# Interface replacements in an antibody Fv against ribosomal protein bS18

The target is bacterial small ribosomal subunit protein bS18: MAKTGYRRFRPRVKVCYFCKEKIEEIDYKDVETLKKFLTPRGKILPRRNTGVCAKHQRQLARAIKRAREMALLPYIVY

The starting Fv, with each chain numbered sequentially, is: VH: EVQLVESGGGLVQPGGSLRLSCAASGFTLSTYTINWVRQAPGKGLEWVGQIMVWWDISTTHYAESVKGRFTISRDDSKNSLYLQMNSLKTEDTAVYYCARPVFSRHGLTEYWGQGTTVTVSS VL: DIVMTQTPLSLSVTPGQPASISCKSSQSRKDSSTSLFINWVLQKPGQSPQRLIYEASKRDSGVPDRFSGSGSGTDFTLKISRVEAEDVGVYYCMQVPGGRTFGQGTKLEIK

All structures and outcomes here are computed predictions, and none has been tested by experiment.

## The heavy-chain loops and light CDR-L2

Trial 1 makes the replacement heavy M52I in CDR-H2, where methionine rests against target A71, L73 and P74. The variant is predicted to improve binding and is carried forward. Isoleucine keeps target A71 and P74, although both it and heavy W54 lose target L73. The contacts do not explain the gain, but a less flexible, branched side chain may suit this nonpolar patch.

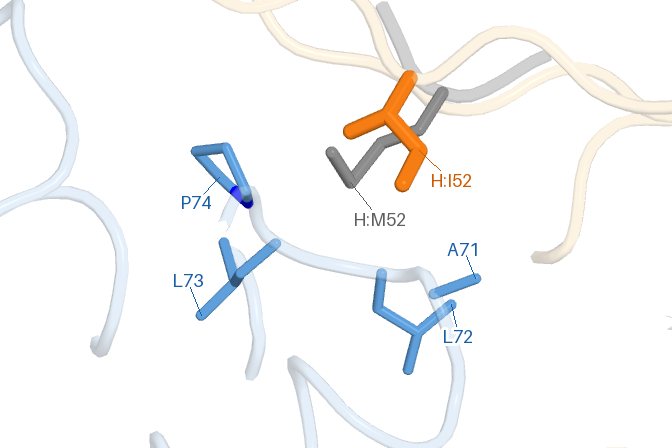
Heavy M52I beside target A71, L73 and P74, with the old side chain gray, the new one orange and target residues blue. These views use one predicted model apiece and draw its polar contacts as dashes; the description keeps to bonds found in a majority of the models.

Trial 2, heavy L108A, shortens a CDR-H3 leucine that touches target K29. Predicted binding is essentially unchanged, and leucine stays. Alanine makes no stable contact, while heavy W54 regains target L73, so the leucine contact appears dispensable here.

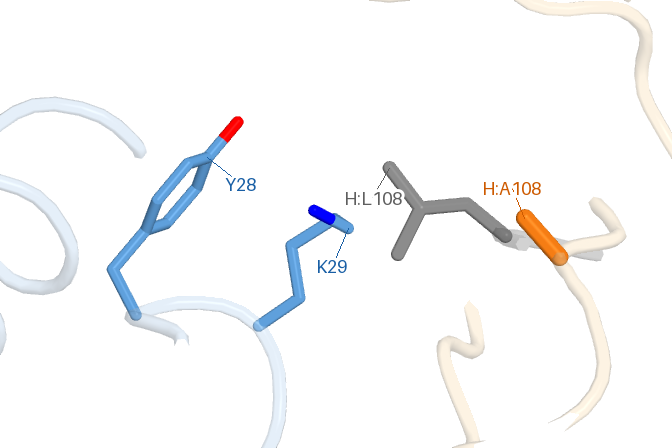
Heavy L108A near target Y28 and K29.

Trial 3 combines heavy T31W in CDR-H1 with heavy Q50S in CDR-H2. The threonine lies against target K35 and hydrogen-bonds to it, and the glutamine grazes target A71. The pair underperforms the best design so far by a wide margin in silico. Tryptophan meets target V31 instead, and serine has no steady partner. Losing the bonds to target K35 is a plausible cost, but this trial cannot separate the replacements.

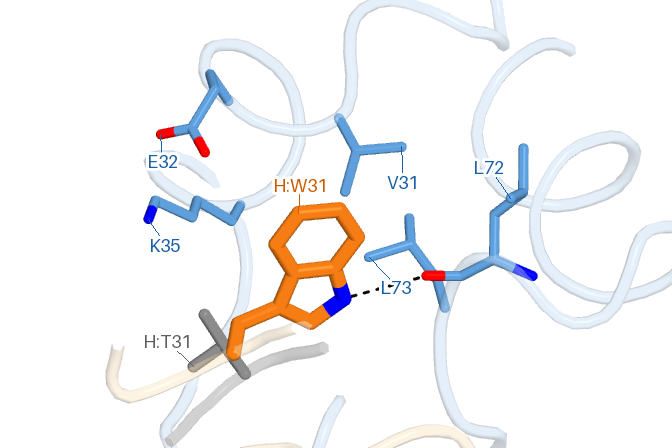
Heavy T31W near target V31, E32 and K35.

In trial 4, light E55V removes a CDR-L2 glutamate that forms a salt bridge with target K29 and both touches and hydrogen-bonds to target Y28. The change is expected to reduce affinity. Valine only brushes target K29, and contacts from heavy L108, light L36 and light F37 to target K29, R66 and E69, respectively, disappear. The carboxylate probably anchors this region through polar interactions that valine cannot make.

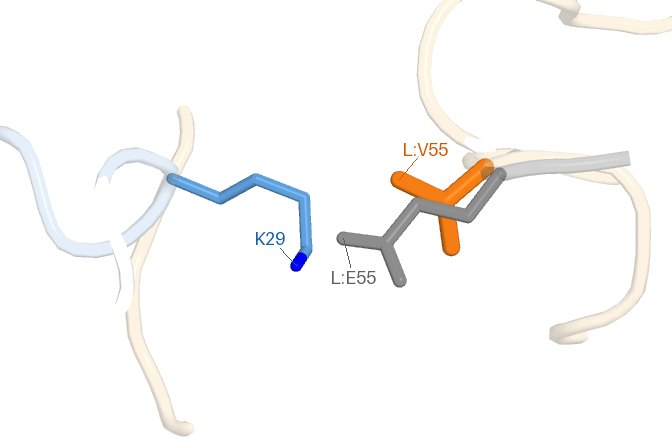
Light E55V near target K29, with the old binder laid onto the new pose.

Trial 5 makes heavy T31W alone, again replacing the threonine bonded to target K35. It is predicted to impair binding, though less severely than the pair in trial 3. Tryptophan lies across target V31, E32 and K35 without hydrogen bonding, so broader contact seems a poor substitute for the polar link. The milder loss suggests that heavy Q50S added to the earlier penalty.

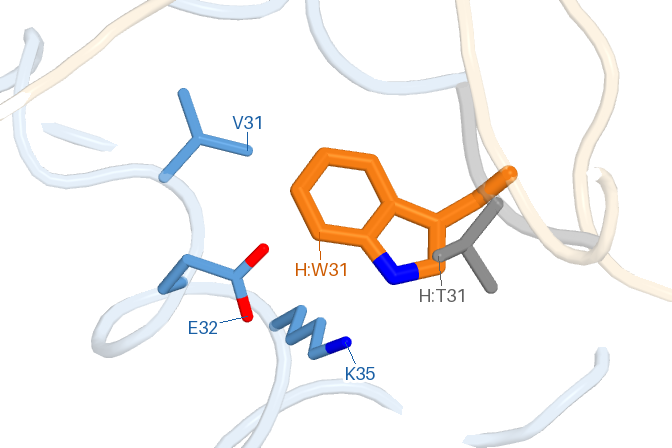
Heavy T31W beside target V31, E32 and K35.

## Heavy CDR-H2 and CDR-H3

Trial 6 introduces heavy W54F. The tryptophan contacts target K35, L38, P40 and P74 and hydrogen-bonds to the backbone of target T39 and P40. Phenylalanine outperforms it in silico and joins the best design so far. The ring gives up those bonds but keeps the other contacts and adds target G42 and L73. Nearby, heavy I52 reaches target L73 and heavy S30 hydrogen-bonds to target K35, while heavy T31 no longer presses against that lysine. The smaller ring likely fits this largely nonpolar surface better.

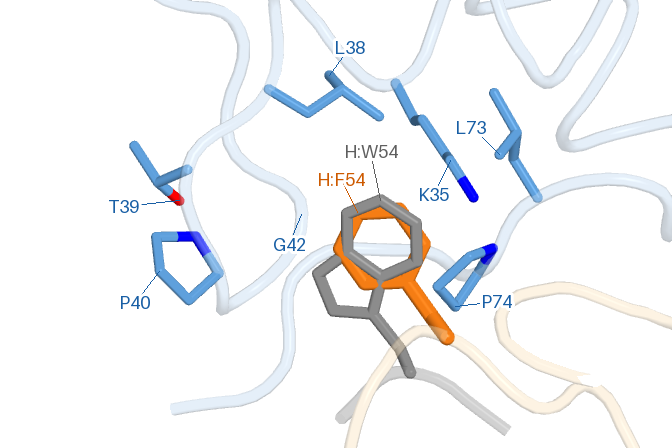
Heavy W54F among target K35, L38, P40, G42, L73 and P74.

Trial 7, heavy I57F, enlarges a side chain that sits against target R41 and V77. Affinity is expected to fall, so isoleucine remains. Phenylalanine retains both partners and adds target P74, leaving the loss unexplained by contacts.

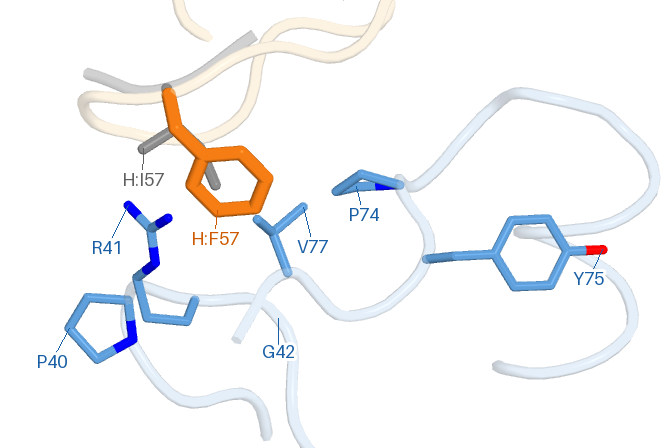
Heavy I57F near target R41, P74 and V77.

Trial 8 makes heavy H106G at a CDR-H3 position with no persistent target contact. The prediction hardly moves, and histidine is kept. Glycine is equally unengaged, consistent with a position outside the interface.

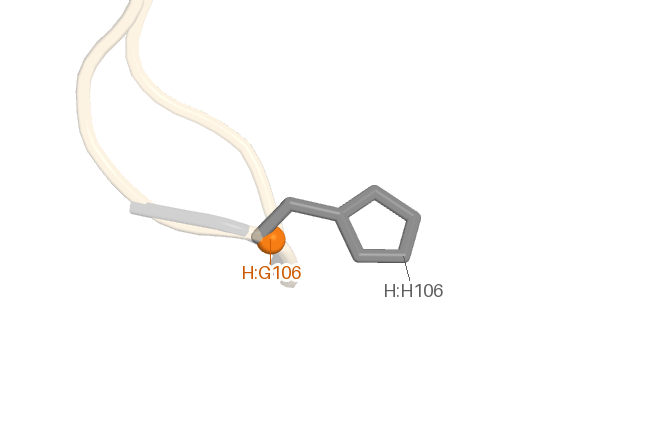
Heavy H106G, with no target residue close enough to draw.

Trial 9 pairs heavy I57W with heavy F103W. The isoleucine touches target R41 and V77, and the phenylalanine touches target K29 and D30. In silico the pair roughly matches the best design so far and is not adopted. The old contacts persist, heavy W57 adds target P74 and a hydrogen bond to the target P40 backbone, and heavy W103 adds target D27. These additions may be worth little, or the replacements may offset each other.

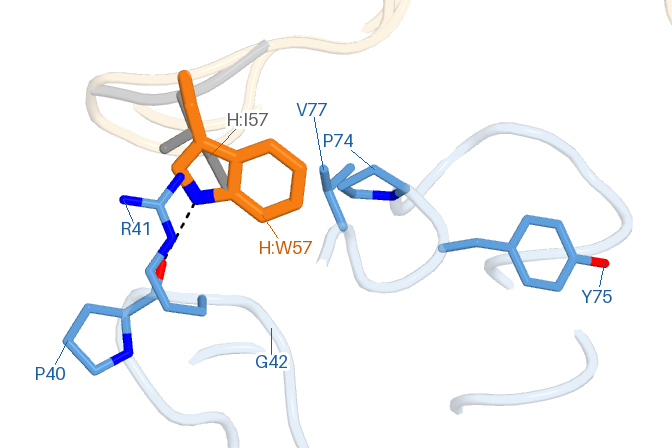
Heavy I57W near target P40, R41, P74 and V77.

Trial 10 combines heavy P101L and heavy F103G in CDR-H3, where proline contacts target L72 and phenylalanine contacts target K29 and D30. Together they are expected to enhance affinity, and both are carried forward. Leucine keeps target L72, while glycine only skims target K29, V31 and L72. Heavy S104 gains a backbone-to-backbone hydrogen bond with target K29, heavy R105 meets target D30, and heavy L108 meets target L72, although light Y54 loses target K29. Removing a bulky ring and a constraining proline may let the loop settle closer, but neither replacement can be credited alone.

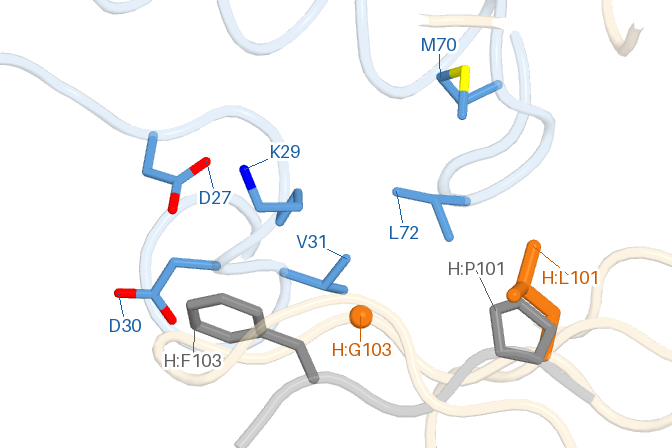
Heavy P101L and F103G near target K29, D30, V31 and L72.

Trial 11 joins heavy I52A with heavy G107Y. The isoleucine covers target A71, L73 and P74, whereas the glycine lightly touches target K29. The combination is predicted to impair binding severely. Alanine loses the nonpolar patch, and tyrosine still only grazes target K29. Heavy S30 and T31 also lose their hydrogen bonds to target K35, and heavy T31 leaves target V31. A gap at heavy position 52 could unsettle neighboring CDR-H1, though the tyrosine may also contribute.

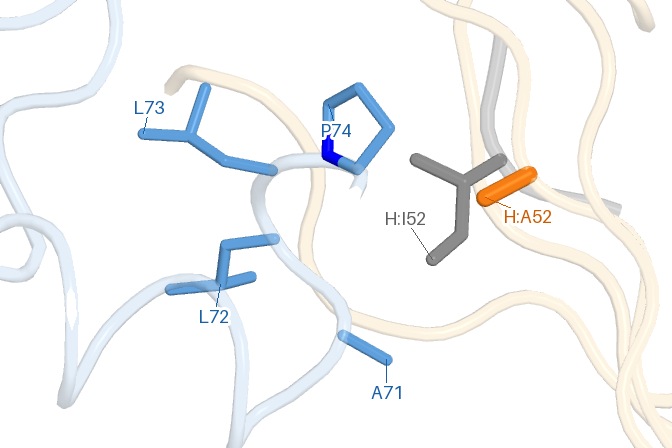
Heavy I52A beside target A71, L73 and P74.

## Light CDR-L1

Trial 12 makes light R29K and light F37Y. The arginine forms a salt bridge with target E69 but lies near the like-charged target R66, and the phenylalanine rests on target R66, E69 and M70. Expected affinity is about the same, and neither replacement is kept. Lysine has no stable contact, and light D31 loses its salt bridge with target R66. Tyrosine keeps target M70 and hydrogen-bonds to target E69. That bond and reduced charge repulsion may balance the lost salt bridges.

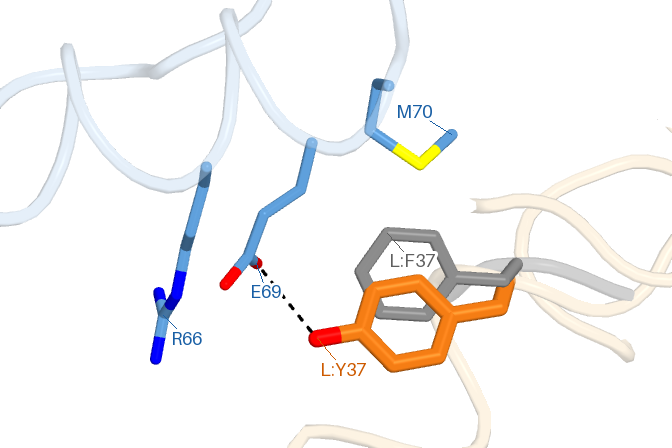
Light F37Y beside target R66, E69 and M70.

In trial 13, light S35F replaces a serine that has no steady target partner. The variant performs comparably in silico and is set aside. Light P97 gains contact with target E69, but phenylalanine itself finds no partner, which probably explains the indifference to its size.

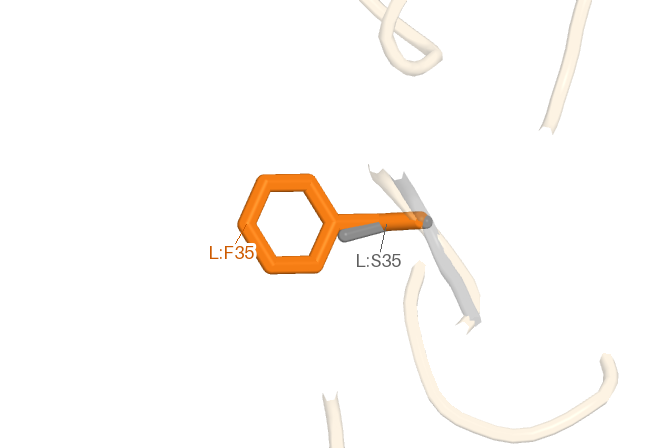
Light S35F, with no target residue close enough to draw.

## Across the heavy-chain surface

Trial 14 repeats heavy I57F, now alongside the altered CDR-H3, with isoleucine still against target R41 and V77. Predicted binding stays level, and isoleucine is retained. The ring again adds target P74, which heavy T59 now also touches. Comparison with trial 7 suggests that its cost depends on the surrounding design, with no benefit in either setting.

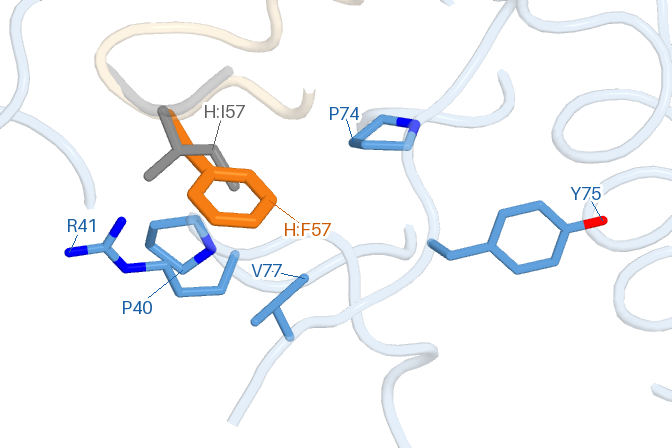
Heavy I57F beside target R41, P74 and V77.

Trial 15, heavy L29Y, changes a CDR-H1 leucine without lasting target contact. No appreciable change in affinity is expected, and leucine stays. Tyrosine just reaches target E32, apparently too lightly to matter.

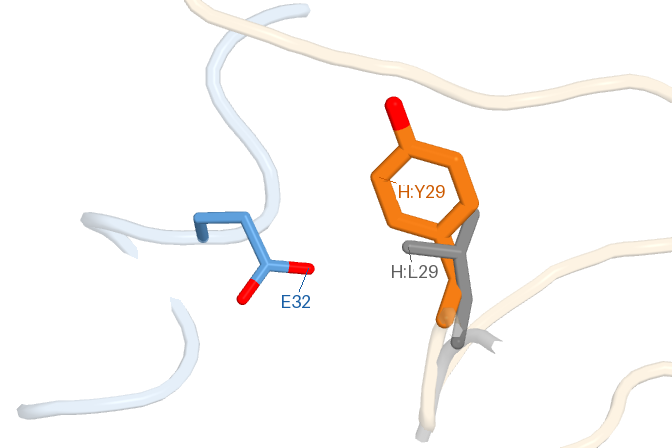
Heavy L29Y near target E32.

Trial 16 introduces heavy W55L in CDR-H2, where tryptophan leans on target K35. The replacement is about neutral in silico and is not retained. Leucine brushes target P40, and heavy F54 loses target G42. The large ring therefore seems unnecessary at this position.

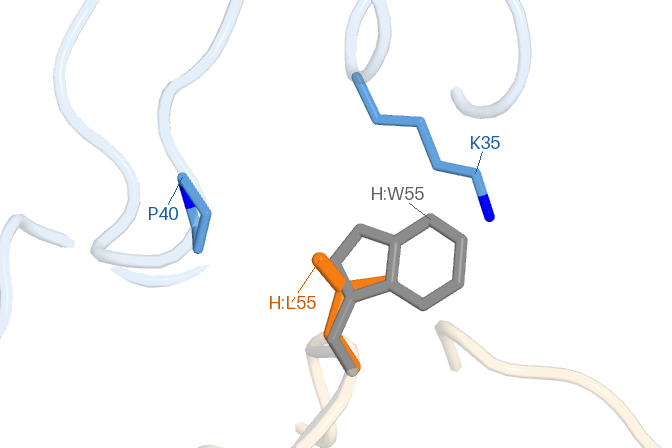
Heavy W55L near target K35 and P40.

Trial 17 makes heavy G103Q, adding a side chain where glycine skims target K29, V31 and L72. It underperforms the best design so far in silico. Glutamine makes no stable contact. Heavy Y32 engages target V31 and E32, while heavy T31 leaves target V31 and both heavy S30 and T31 lose their hydrogen bonds to target K35. The side chain probably shifts how the loops sit, suggesting that glycine suits this version of CDR-H3.

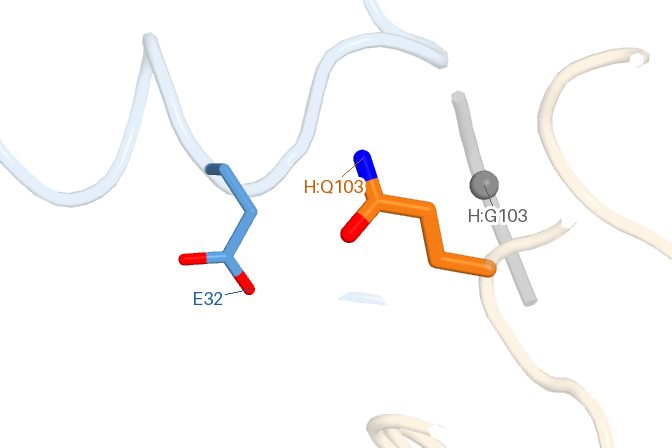
Heavy G103Q with target E32, the old binder laid onto the new pose.

Trial 18, heavy S30Q, lengthens a residue that hydrogen-bonds to target K35. Binding is predicted to be much the same, so serine remains. Glutamine has no steady contact, and heavy F54 loses target G42. The serine's bond appears expendable, perhaps because heavy T31 still holds the lysine.

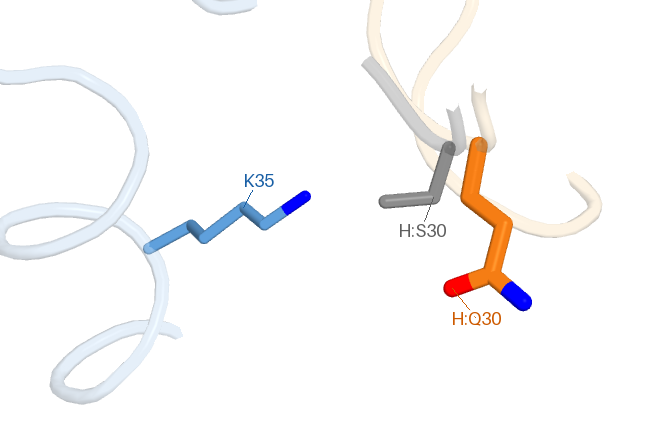
Heavy S30Q near target K35.

## The whole interface

The best design overall comes from trial 10 and carries heavy M52I, W54F, P101L and F103G. It far outperforms the starting Fv in silico, and its interface is predicted with confidence.

Its sequence is: VH: EVQLVESGGGLVQPGGSLRLSCAASGFTLSTYTINWVRQAPGKGLEWVGQIIVFWDISTTHYAESVKGRFTISRDDSKNSLYLQMNSLKTEDTAVYYCARLVGSRHGLTEYWGQGTTVTVSS VL: DIVMTQTPLSLSVTPGQPASISCKSSQSRKDSSTSLFINWVLQKPGQSPQRLIYEASKRDSGVPDRFSGSGSGTDFTLKISRVEAEDVGVYYCMQVPGGRTFGQGTKLEIK

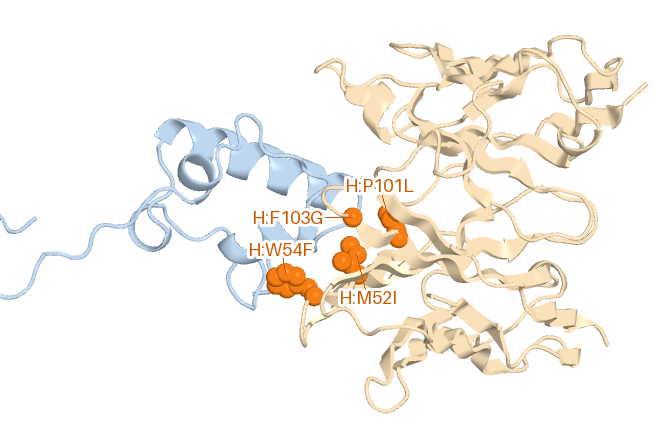
The final complex, with the target pale blue, the binder pale orange and side chains that differ from the start as orange spheres.

The predictions favor moderately sized hydrophobic side chains against target L38, P40 and A71 to P74, particularly isoleucine at heavy 52 and phenylalanine at heavy 54. In CDR-H3 they favor leucine at heavy 101 together with glycine at heavy 103, an arrangement in which the loop backbone bonds to target K29. Polar partners also appear important: threonine at heavy 31 for target K35, and glutamate at light 55 for target Y28 and K29. Light CDR-L1 covers target R66, E69 and M70 with charged and nonpolar residues, and no replacement tried there improves the prediction.

The predictions disfavor tryptophan at heavy 31, valine at light 55, glutamine at heavy 103, and alanine at heavy 52 combined with tyrosine at heavy 107. Aromatic rings at heavy 57 or at unengaged positions bring no predicted gain, even where they touch more of the target.